# Fitting an antibody to a response regulator's helix and loop

A valine in one of the target's loops met the starting antibody in an unusual way: besides making a packing contact, it hydrogen-bonded to the antibody backbone to backbone. Nearby lay a helix bearing small nonpolar side chains, edged by lysine and arginine. The target was a response regulator from Deferribacterales, and the binder was an antibody Fv.

Target sequence: MTKDLSSLSILYVEDESVTRMAVTRVLQKRVGNIYPAKDGKEGLSMFLEHRPDMVLTDLQMPVMDGWEMISEIRKVAPAVPIIVISAYEYDNSDRTVSDSIVKPVIKDTLFEKIECCSK

Starting antibody: VH: QVHLVQSGAEVKEPGSSVTVSCKASGGDFFEDAYSWVRQAPGQGLEWMGGILLLVGTATSAQRFQGRVTFTADESTTTVYMDLSSLRSDDTAVYYCARGDWFIFPRGRIIIFYLTDSWGQGTLVTVSS VL: EIVMTQSPATLSLSSGERATLSCRASRSVGRQLAWYQQKPGQAPRLLIYDASKLATGFSARFAGSGSGTEFTLTISSLQSEDSAIYYCQQHYNQPPLTFGQGTKVEIK

Predicted structure:
Amino acid sequence: MTKDLSSLSILYVEDESVTRMAVTRVLQKRVGNIYPAKDGKEGLSMFLEHRPDMVLTDLQMPVMDGWEMISEIRKVAPAVPIIVISAYEYDNSDRTVSDSIVKPVIKDTLFEKIECCSK
Amino acid sequence: QVHLVQSGAEVKEPGSSVTVSCKASGGDFFEDAYSWVRQAPGQGLEWMGGILLLVGTATSAQRFQGRVTFTADESTTTVYMDLSSLRSDDTAVYYCARGDWFIFPRGRIIIFYLTDSWGQGTLVTVSS
Amino acid sequence: EIVMTQSPATLSLSSGERATLSCRASRSVGRQLAWYQQKPGQAPRLLIYDASKLATGFSARFAGSGSGTEFTLTISSLQSEDSAIYYCQQHYNQPPLTFGQGTKVEIK
Repeated sequence: MTKDLSSLSILYVEDESVTRMAVTRVLQKRVGNIYPAKDGKEGLSMFLEHRPDMVLTDLQMPVMDGWEMISEIRKVAPAVPIIVISAYEYDNSDRTVSDSIVKPVIKDTLFEKIECCSK
Repeated sequence: QVHLVQSGAEVKEPGSSVTVSCKASGGDFFEDAYSWVRQAPGQGLEWMGGILLLVGTATSAQRFQGRVTFTADESTTTVYMDLSSLRSDDTAVYYCARGDWFIFPRGRIIIFYLTDSWGQGTLVTVSS
Repeated sequence: EIVMTQSPATLSLSSGERATLSCRASRSVGRQLAWYQQKPGQAPRLLIYDASKLATGFSARFAGSGSGTEFTLTISSLQSEDSAIYYCQQHYNQPPLTFGQGTKVEIK
């Protein structure tokens, strides 16, 4: 089940440079715009500038962690879909984020979550 | 649906090298991970390593370190396994297999498998 | 590296019987475990992924279960075409990915 994502814009935040490049390239083939950022500070700056339709972020980052960035984004875009990627299962009982992916990340799982959250 | 077609059987002398090719069609060659698995006669399956062009990474099992090289040619959608310094216990059927890639904790991408497509196998016989 | 141990080595059963194959990991692999079926002269085929999800092209007679260190493959009513060697395989840690030594299933 494949949806057309060619009009979707995504902020992708990941501090590990090889991972950031690999996921960005995979997403670029199907997503209309992707804004890769290396940390939460750059991610927040890009969010404010570009107002992407969706945020995909790793949680554990050295400059501004993913939770700090999410908190700031929610101040200006309380409803934007946010998908988090983490090493551990995340309890989303407070509905802080839209969905989560536990590492290791499988490409099909990544697109399933993006498609589910893009509406 | 991905199809993997491997090069033909080979008979080699001890101390020589072999290259096994595996041509992929029907998938996303650049983004898919490719593994090599061998099976000695009457034995189980042994993972040798693999390659993922997306990140330019090849990984080998430690027992083959220094003897095996994995490469790929994107223009022909073909992956290669080169095994050197052959000895009689390298006699096996060598399979290529396609799989997915993972992002592991600490930001590493590791070439690995859930392998949903396998080549037909290539028998390499190292004469005694 | 994670050692995968399968039992029994050979399972000889009559057609229609229930086959139970075990796979144990030397440390937890979560649900990152697959089962493969290999018939003589053929490449392995993916049978079960994510410990319990059935691959395309296999009968619902096959079921996988387990997590952590203990996993089971069950064939609910053994058919003649199920005669094969079954391998479990983990992909939790790198390197290397490791297979169990296999369980041969035979029809009496």

All structures and binding changes here were predicted by computer, not observed in an experiment. Antibody residues are marked HC (heavy chain) or LC (light chain), and unmarked residues belong to the target. Numbering runs sequentially along each chain, without an antibody numbering scheme. Each mutant was compared with its parent, the best design up to that point.

## The HC CDR3 loop and its surroundings

The first substitution was HC glycine 107 to isoleucine, at a position whose backbone hydrogen-bonded to Thr19. The result was a predicted loss of binding. The mutant could not be placed confidently on the target, so its contacts were unknown. Glycine may have allowed a close approach or backbone shape that a branched side chain hindered.

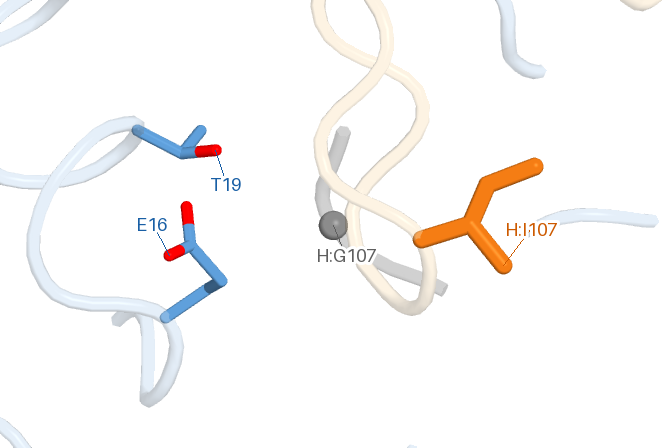
HC glycine 107 to isoleucine, overlaid on the parent's pose, with the old residue in gray, the new one in orange, and target Glu16 and Thr19 in blue. These views use one predicted model apiece and draw its polar contacts as dashes; only those that persist from model to model count as bonds in the text.

The next mutant combined HC aspartate 32 to glutamine, HC aspartate 100 to tyrosine and HC proline 105 to glutamate. HC Asp32 had formed a salt bridge with Lys107, HC Asp100 had sat near the like-charged Asp108, and HC Pro105 had grazed Lys103. Predicted binding was reduced. No reliable structure emerged, and although losing the salt bridge may have outweighed any relief of repulsion, the substitutions could not be judged separately.

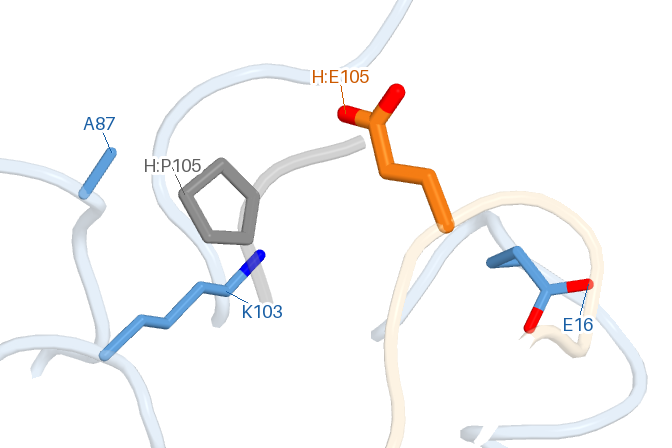
HC proline 105 to glutamate, overlaid on the parent's pose near target Glu16, Ala87 and Lys103.

## HC CDR2 and the helix face

HC valine 55 to isoleucine added one carbon to a side chain that rested against Val18. This brought a predicted gain, and the mutant became the parent. HC Ile55 kept the Val18 contact and also reached Met21, suggesting that its extra length covered more of the helix's nonpolar face.

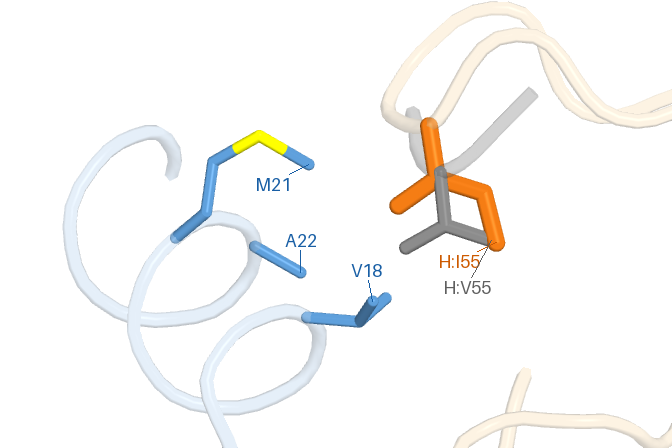
HC valine 55 to isoleucine beside target Val18, Met21 and Ala22.

HC leucine 54 to proline and HC isoleucine 55 to proline came together with HC arginine 106 to lysine. HC Leu54 had lain across Ala22, Arg25 and Val26, with a backbone hydrogen bond to Arg25. HC Ile55 had covered Val18 and Met21, while HC Arg106 had only brushed Glu16, Gln60 and Lys103. The combination was predicted to destabilize the complex severely, and its binding geometry was uncertain. Proline restricts the backbone and lacks an amide hydrogen, so two in a row plausibly distorted the loop.

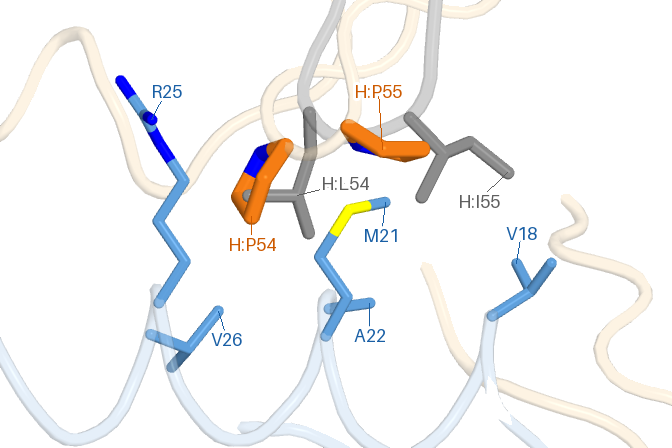
HC leucine 54 and HC isoleucine 55 each changed to proline, with target Val18, Met21, Ala22, Arg25 and Val26.

## Between Thr19 and the Val105 loop

HC isoleucine 109 to leucine moved the branch point of a side chain packed against Thr19. Predicted binding fell. There was no trustworthy structure to explain why, but because the two residues are the same size and similarly hydrophobic, shape was the likely issue.

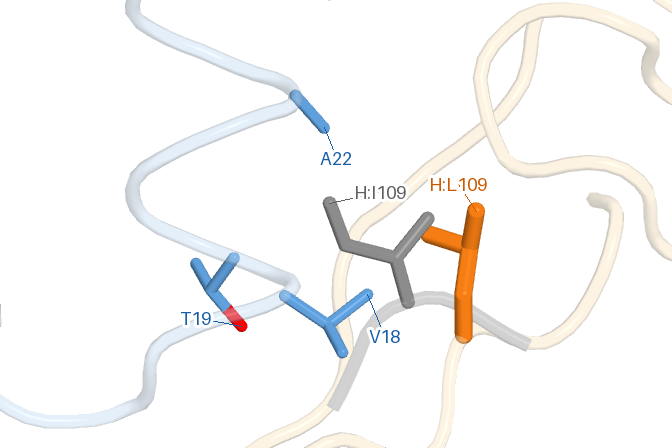
HC isoleucine 109 to leucine near target Val18, Thr19 and Ala22.

Another mutant carried HC isoleucine 103 to leucine, HC glycine 107 to proline and HC arginine 108 to aspartate. HC Ile103 had touched Thr19, Val23 and Val105 and supplied the backbone pairing with Val105. HC Gly107 had hydrogen-bonded to Thr19, which HC Arg108 merely skimmed. Predicted binding was probably reduced, and the parent stayed.

HC Leu103 retained only Thr19, HC Pro107 traded the hydrogen bond for packing against Glu16, and HC Asp108 found no lasting partner. HC Ile55 also lost Met21, and HC Pro105 lost Ala87 and Lys103. The loop may have slipped out of register with Val105, though no single substitution could be blamed.

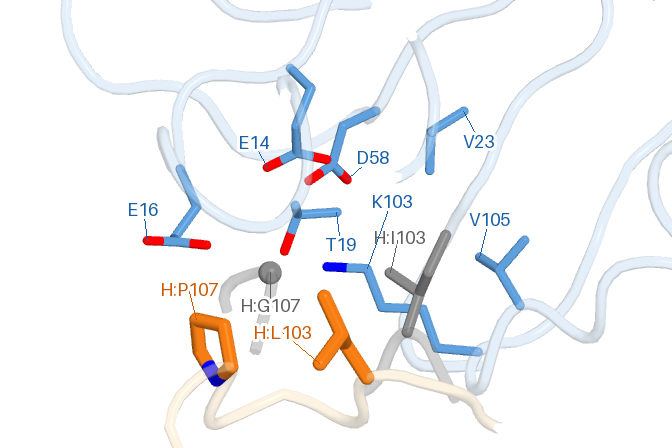
HC isoleucine 103 to leucine and HC glycine 107 to proline, among target residues including Glu16, Thr19, Val23 and Val105.

HC aspartate 32 to asparagine, HC phenylalanine 102 to serine and HC isoleucine 103 to valine were then tried together. In the parent, HC Asp32 paired with Lys107, HC Phe102 leaned on Pro104 and Ile106, and HC Ile103 held Thr19, Val23 and Val105. A large predicted loss followed, with no dependable placement of the antibody. Removing a charge while shrinking neighboring hydrophobic side chains may have stripped away too much of the interface.

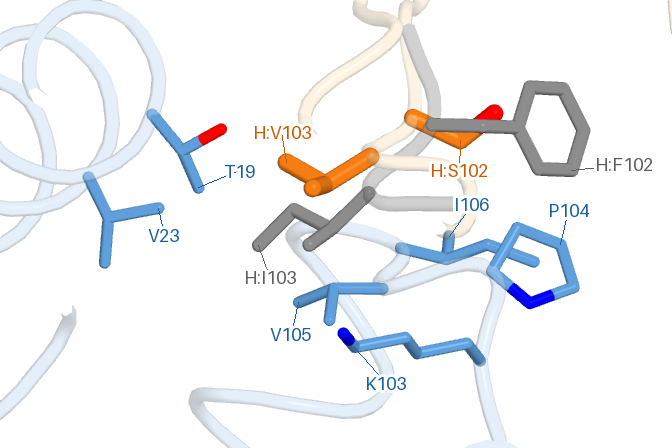
HC isoleucine 103 to valine and HC phenylalanine 102 to serine, with target Thr19, Val23 and Lys103 through Ile106.

HC phenylalanine 104 to aspartate replaced an aromatic ring lying against Pro104 with a small acid. Predicted binding was greatly improved, and the substitution was carried forward. HC Asp104 made only glancing contact with Lys103. Elsewhere, HC Ile109 gained Ala22, while HC Pro105 stopped packing against Ala87 and Lys103. A negative charge near the lysine, or a resettling of the loop, may have helped, but these contacts did not fully explain so large a gain.

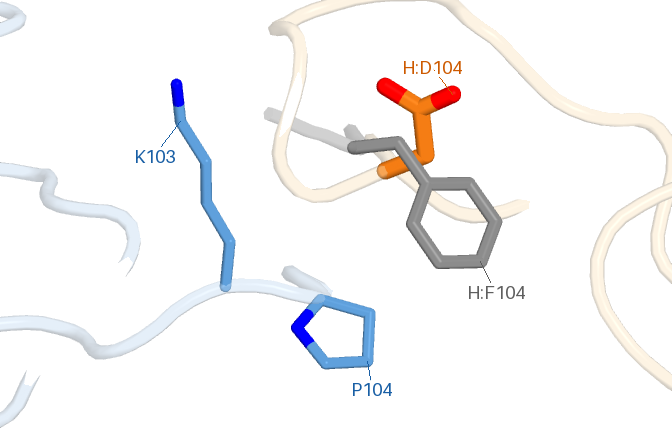
HC phenylalanine 104 to aspartate next to target Lys103 and Pro104.

On this new parent, HC glycine 107 to arginine altered the residue whose backbone bonded to Thr19. It was predicted to destabilize the complex. HC Arg107 made no consistent target contact, and HC Ile109 came away from Thr19 and Ala22. A new salt bridge from HC Arg108 to Glu14, and packing of HC Pro105 against Lys103 and Pro104, did not compensate. As with isoleucine and proline here, adding a side chain seemed to disturb the loop's fit.

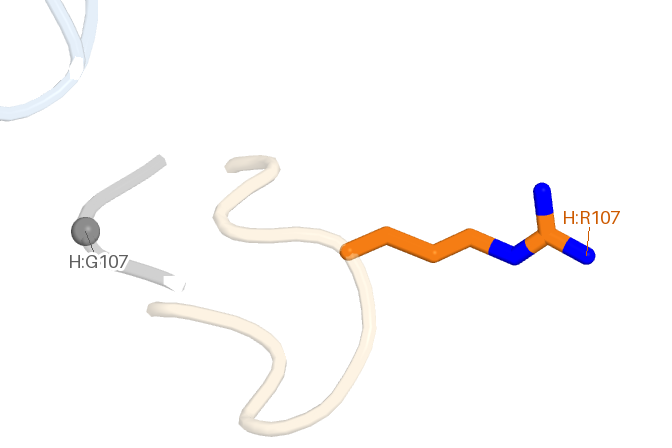
HC glycine 107 to arginine, with the parent overlaid on the mutant's pose and no target residue close enough to draw.

HC leucine 53 to methionine accompanied HC isoleucine 103 to serine and HC isoleucine 109 to histidine. HC Leu53 had lightly touched Arg25, HC Ile103 had engaged Thr19 and Val105, and HC Ile109 had rested on Thr19 and Ala22. Predicted binding dropped sharply. The new contacts could not be established, but making both isoleucines polar likely undermined the packing around Thr19.

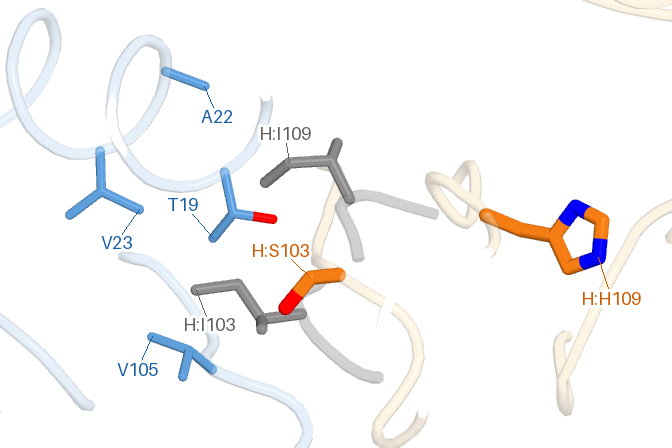
HC isoleucine 103 to serine and HC isoleucine 109 to histidine, with target Thr19, Ala22, Val23 and Val105.

## The basic edge and neighboring loops

HC glutamate 31 to aspartate shortened an acid that packed against Val26 and Lys29 and formed salt bridges with Lys29, Arg30 and Lys107. The outcome was a predicted loss. HC Asp31 still paired with the lysines but no longer reached Arg30 or Val26. With the charge unchanged, the missing methylene was the likely cause.

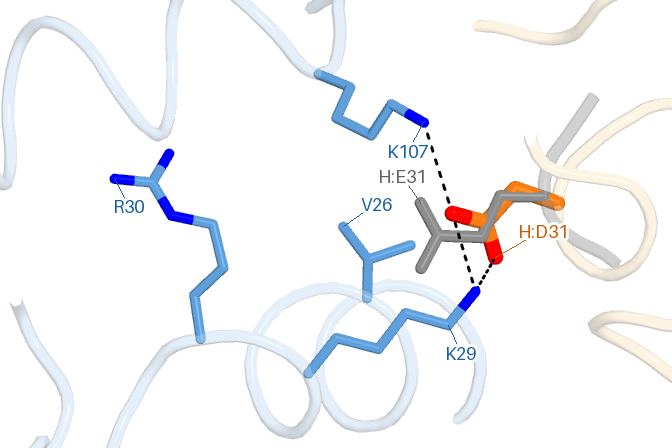
HC glutamate 31 to aspartate among target Val26, Lys29, Arg30 and Lys107.

HC glutamate 31 to tryptophan was combined with HC tryptophan 101 to leucine and HC arginine 108 to glycine. HC Glu31 had bridged that same basic cluster, HC Trp101 had pressed against Val26 and Lys107, and HC Arg108 had grazed Thr19. Predicted binding was greatly reduced, and no convincing arrangement of the complex was found. The missing acid, the smaller side chain against Val26 and a floppier loop could each have contributed.

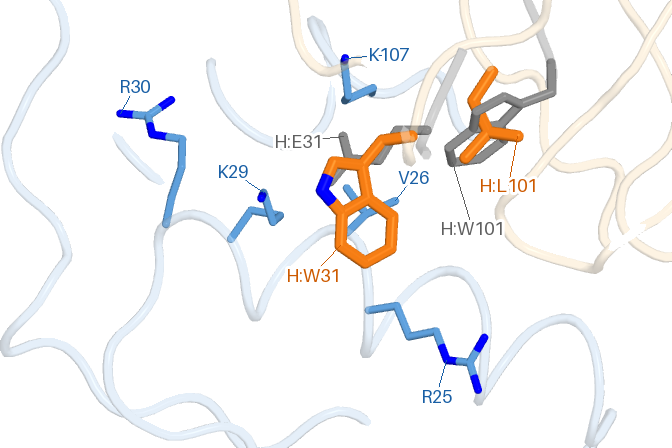
HC glutamate 31 to tryptophan and HC tryptophan 101 to leucine, with target Arg25, Val26, Lys29, Arg30 and Lys107.

Next came HC aspartate 32 to glutamate, HC phenylalanine 102 to tyrosine and HC proline 105 to glutamate. In this parent, HC Asp32 only brushed Lys107, HC Phe102 sat on Pro104, and HC Pro105 skimmed Ala87 and Lys103. The set was predicted to stabilize the complex, and all three were kept.

HC Glu32 had no persistent partner, HC Tyr102 stayed on Pro104, and HC Glu105 lightly touched Ala87, Lys103 and Pro104. Extra negative charge near Lys103 may have helped, but the contacts offered no clear explanation. HC Glu105 had also appeared in an earlier losing mutant, showing how little a combined result says about one member.

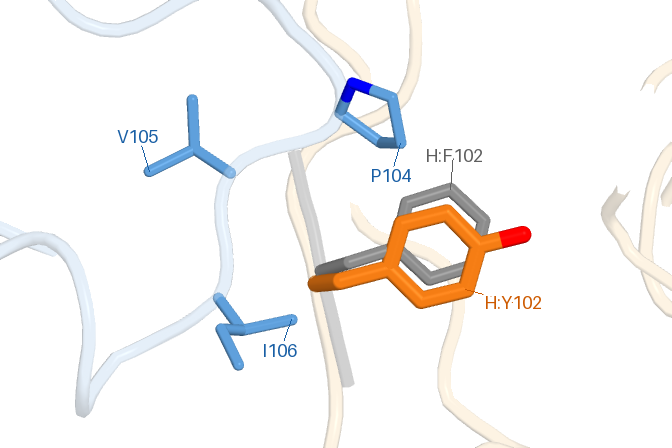
HC phenylalanine 102 to tyrosine beside target Pro104, Val105 and Ile106.

HC alanine 33 to proline, HC leucine 114 to valine and LC proline 95 to serine all changed residues with no regular target contact. Predicted binding improved, making this mutant the parent. The new residues also stayed off the target, but HC Asp28 gained a salt bridge with Arg30, while HC Ile55 lost a contact with Ala22. An indirect effect on loop positioning was plausible, though its source was not isolated.

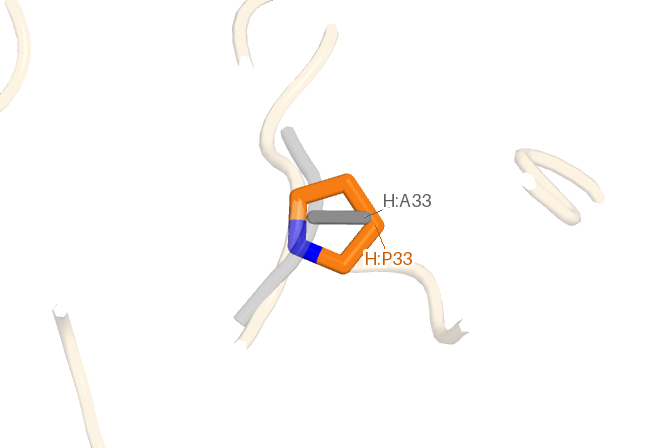
HC alanine 33 to proline, with no target residue near enough to draw.

HC glutamate 31 to arginine reversed the charge of the residue that touched Val26 and paired with Lys29, Arg30 and Lys107. The predicted loss was large. HC Arg31 packed against Val26 and Lys29 and hydrogen-bonded to the Arg25 backbone, and HC Asp100 picked up a salt bridge with Lys107. However, the glutamate's salt bridges vanished, as did the link from HC Asp28 to Arg30. Attraction to the basic cluster had presumably become repulsion.

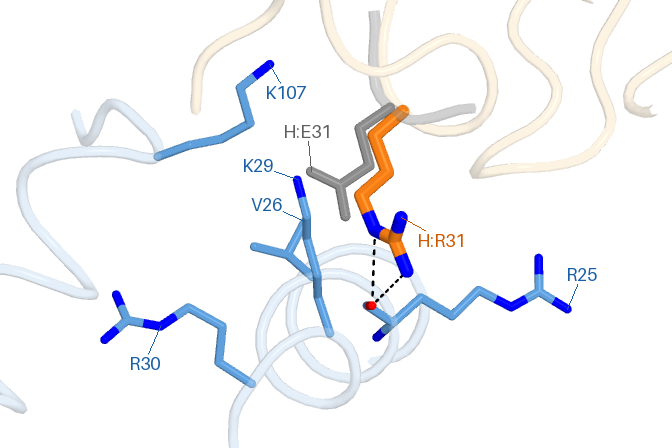
HC glutamate 31 to arginine among target Arg25, Val26, Lys29, Arg30 and Lys107.

HC glutamate 31 to asparagine was joined by HC leucine 54 to valine and HC aspartate 104 to asparagine. HC Glu31 had engaged Val26 and the basic cluster, HC Leu54 had spanned Ala22, Arg25 and Val26, and HC Asp104 had grazed Lys103 and Pro104. Together they were predicted to destabilize the complex strongly.

HC Asn31 kept Val26 and made a backbone hydrogen bond to Lys107, but no salt bridges. HC Val54 fell short of Val26, while HC Asn104 kept the same light contacts. HC Asp28 lost Arg30, although HC Asp100 gained a salt bridge with Lys107 and HC Tyr102 reached Ile106. Lost charge pairing fit the other results at HC position 31, but the accompanying substitutions may have shared the cost.

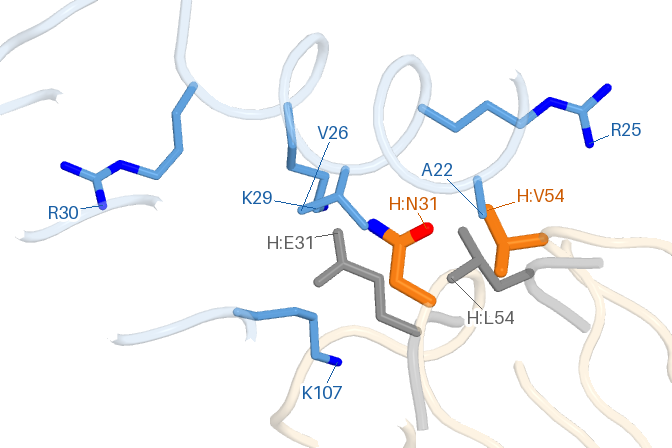
HC glutamate 31 to asparagine and HC leucine 54 to valine, with target Ala22, Arg25, Val26, Lys29, Arg30 and Lys107.

## The whole interface

The best design carried HC Glu32, HC Pro33, HC Ile55, HC Tyr102, HC Asp104, HC Glu105, HC Val114 and LC Ser95. Its predicted binding was greatly improved over the start, and its interface was modelled with confidence.

Final antibody: VH: QVHLVQSGAEVKEPGSSVTVSCKASGGDFFEEPYSWVRQAPGQGLEWMGGILLLIGTATSAQRFQGRVTFTADESTTTVYMDLSSLRSDDTAVYYCARGDWYIDERGRIIIFYVTDSWGQGTLVTVSS VL: EIVMTQSPATLSLSSGERATLSCRASRSVGRQLAWYQQKPGQAPRLLIYDASKLATGFSARFAGSGSGTEFTLTISSLQSEDSAIYYCQQHYNQSPLTFGQGTKVEIK

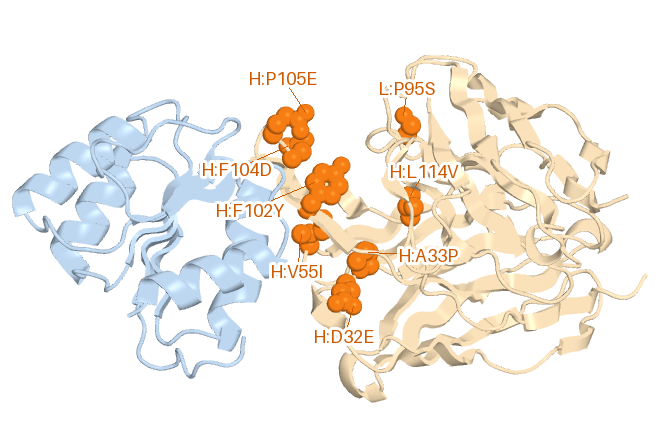
The final complex, with the target in pale blue, the antibody in pale orange and side chains that differ from the start as orange spheres.

At the basic edge of Lys29, Arg30 and Lys107, the predictions favored an acid with enough reach: HC Glu31, supported by HC Asp28. Along the helix they favored substantial hydrophobic side chains, with HC Leu54 and HC Trp101 against Val26 and HC Ile55 extending to Met21. Around Thr19, they favored glycine at HC position 107 and isoleucine at HC position 109. HC Ile103 supplied the backbone pairing with Val105, and every mutant replacing it appeared to fare worse, though always with other substitutions present. Beside Lys103 and Pro104, the best design kept an aromatic ring at HC position 102, while aspartate was strongly preferred to phenylalanine at HC position 104.

The predictions argued most directly against shortening HC Glu31 or reversing its charge, giving HC Gly107 a bulky side chain, and changing the branching of HC Ile109. Combined mutants also cautioned against prolines at HC positions 54 and 55, and against polar residues in place of the isoleucines flanking Thr19.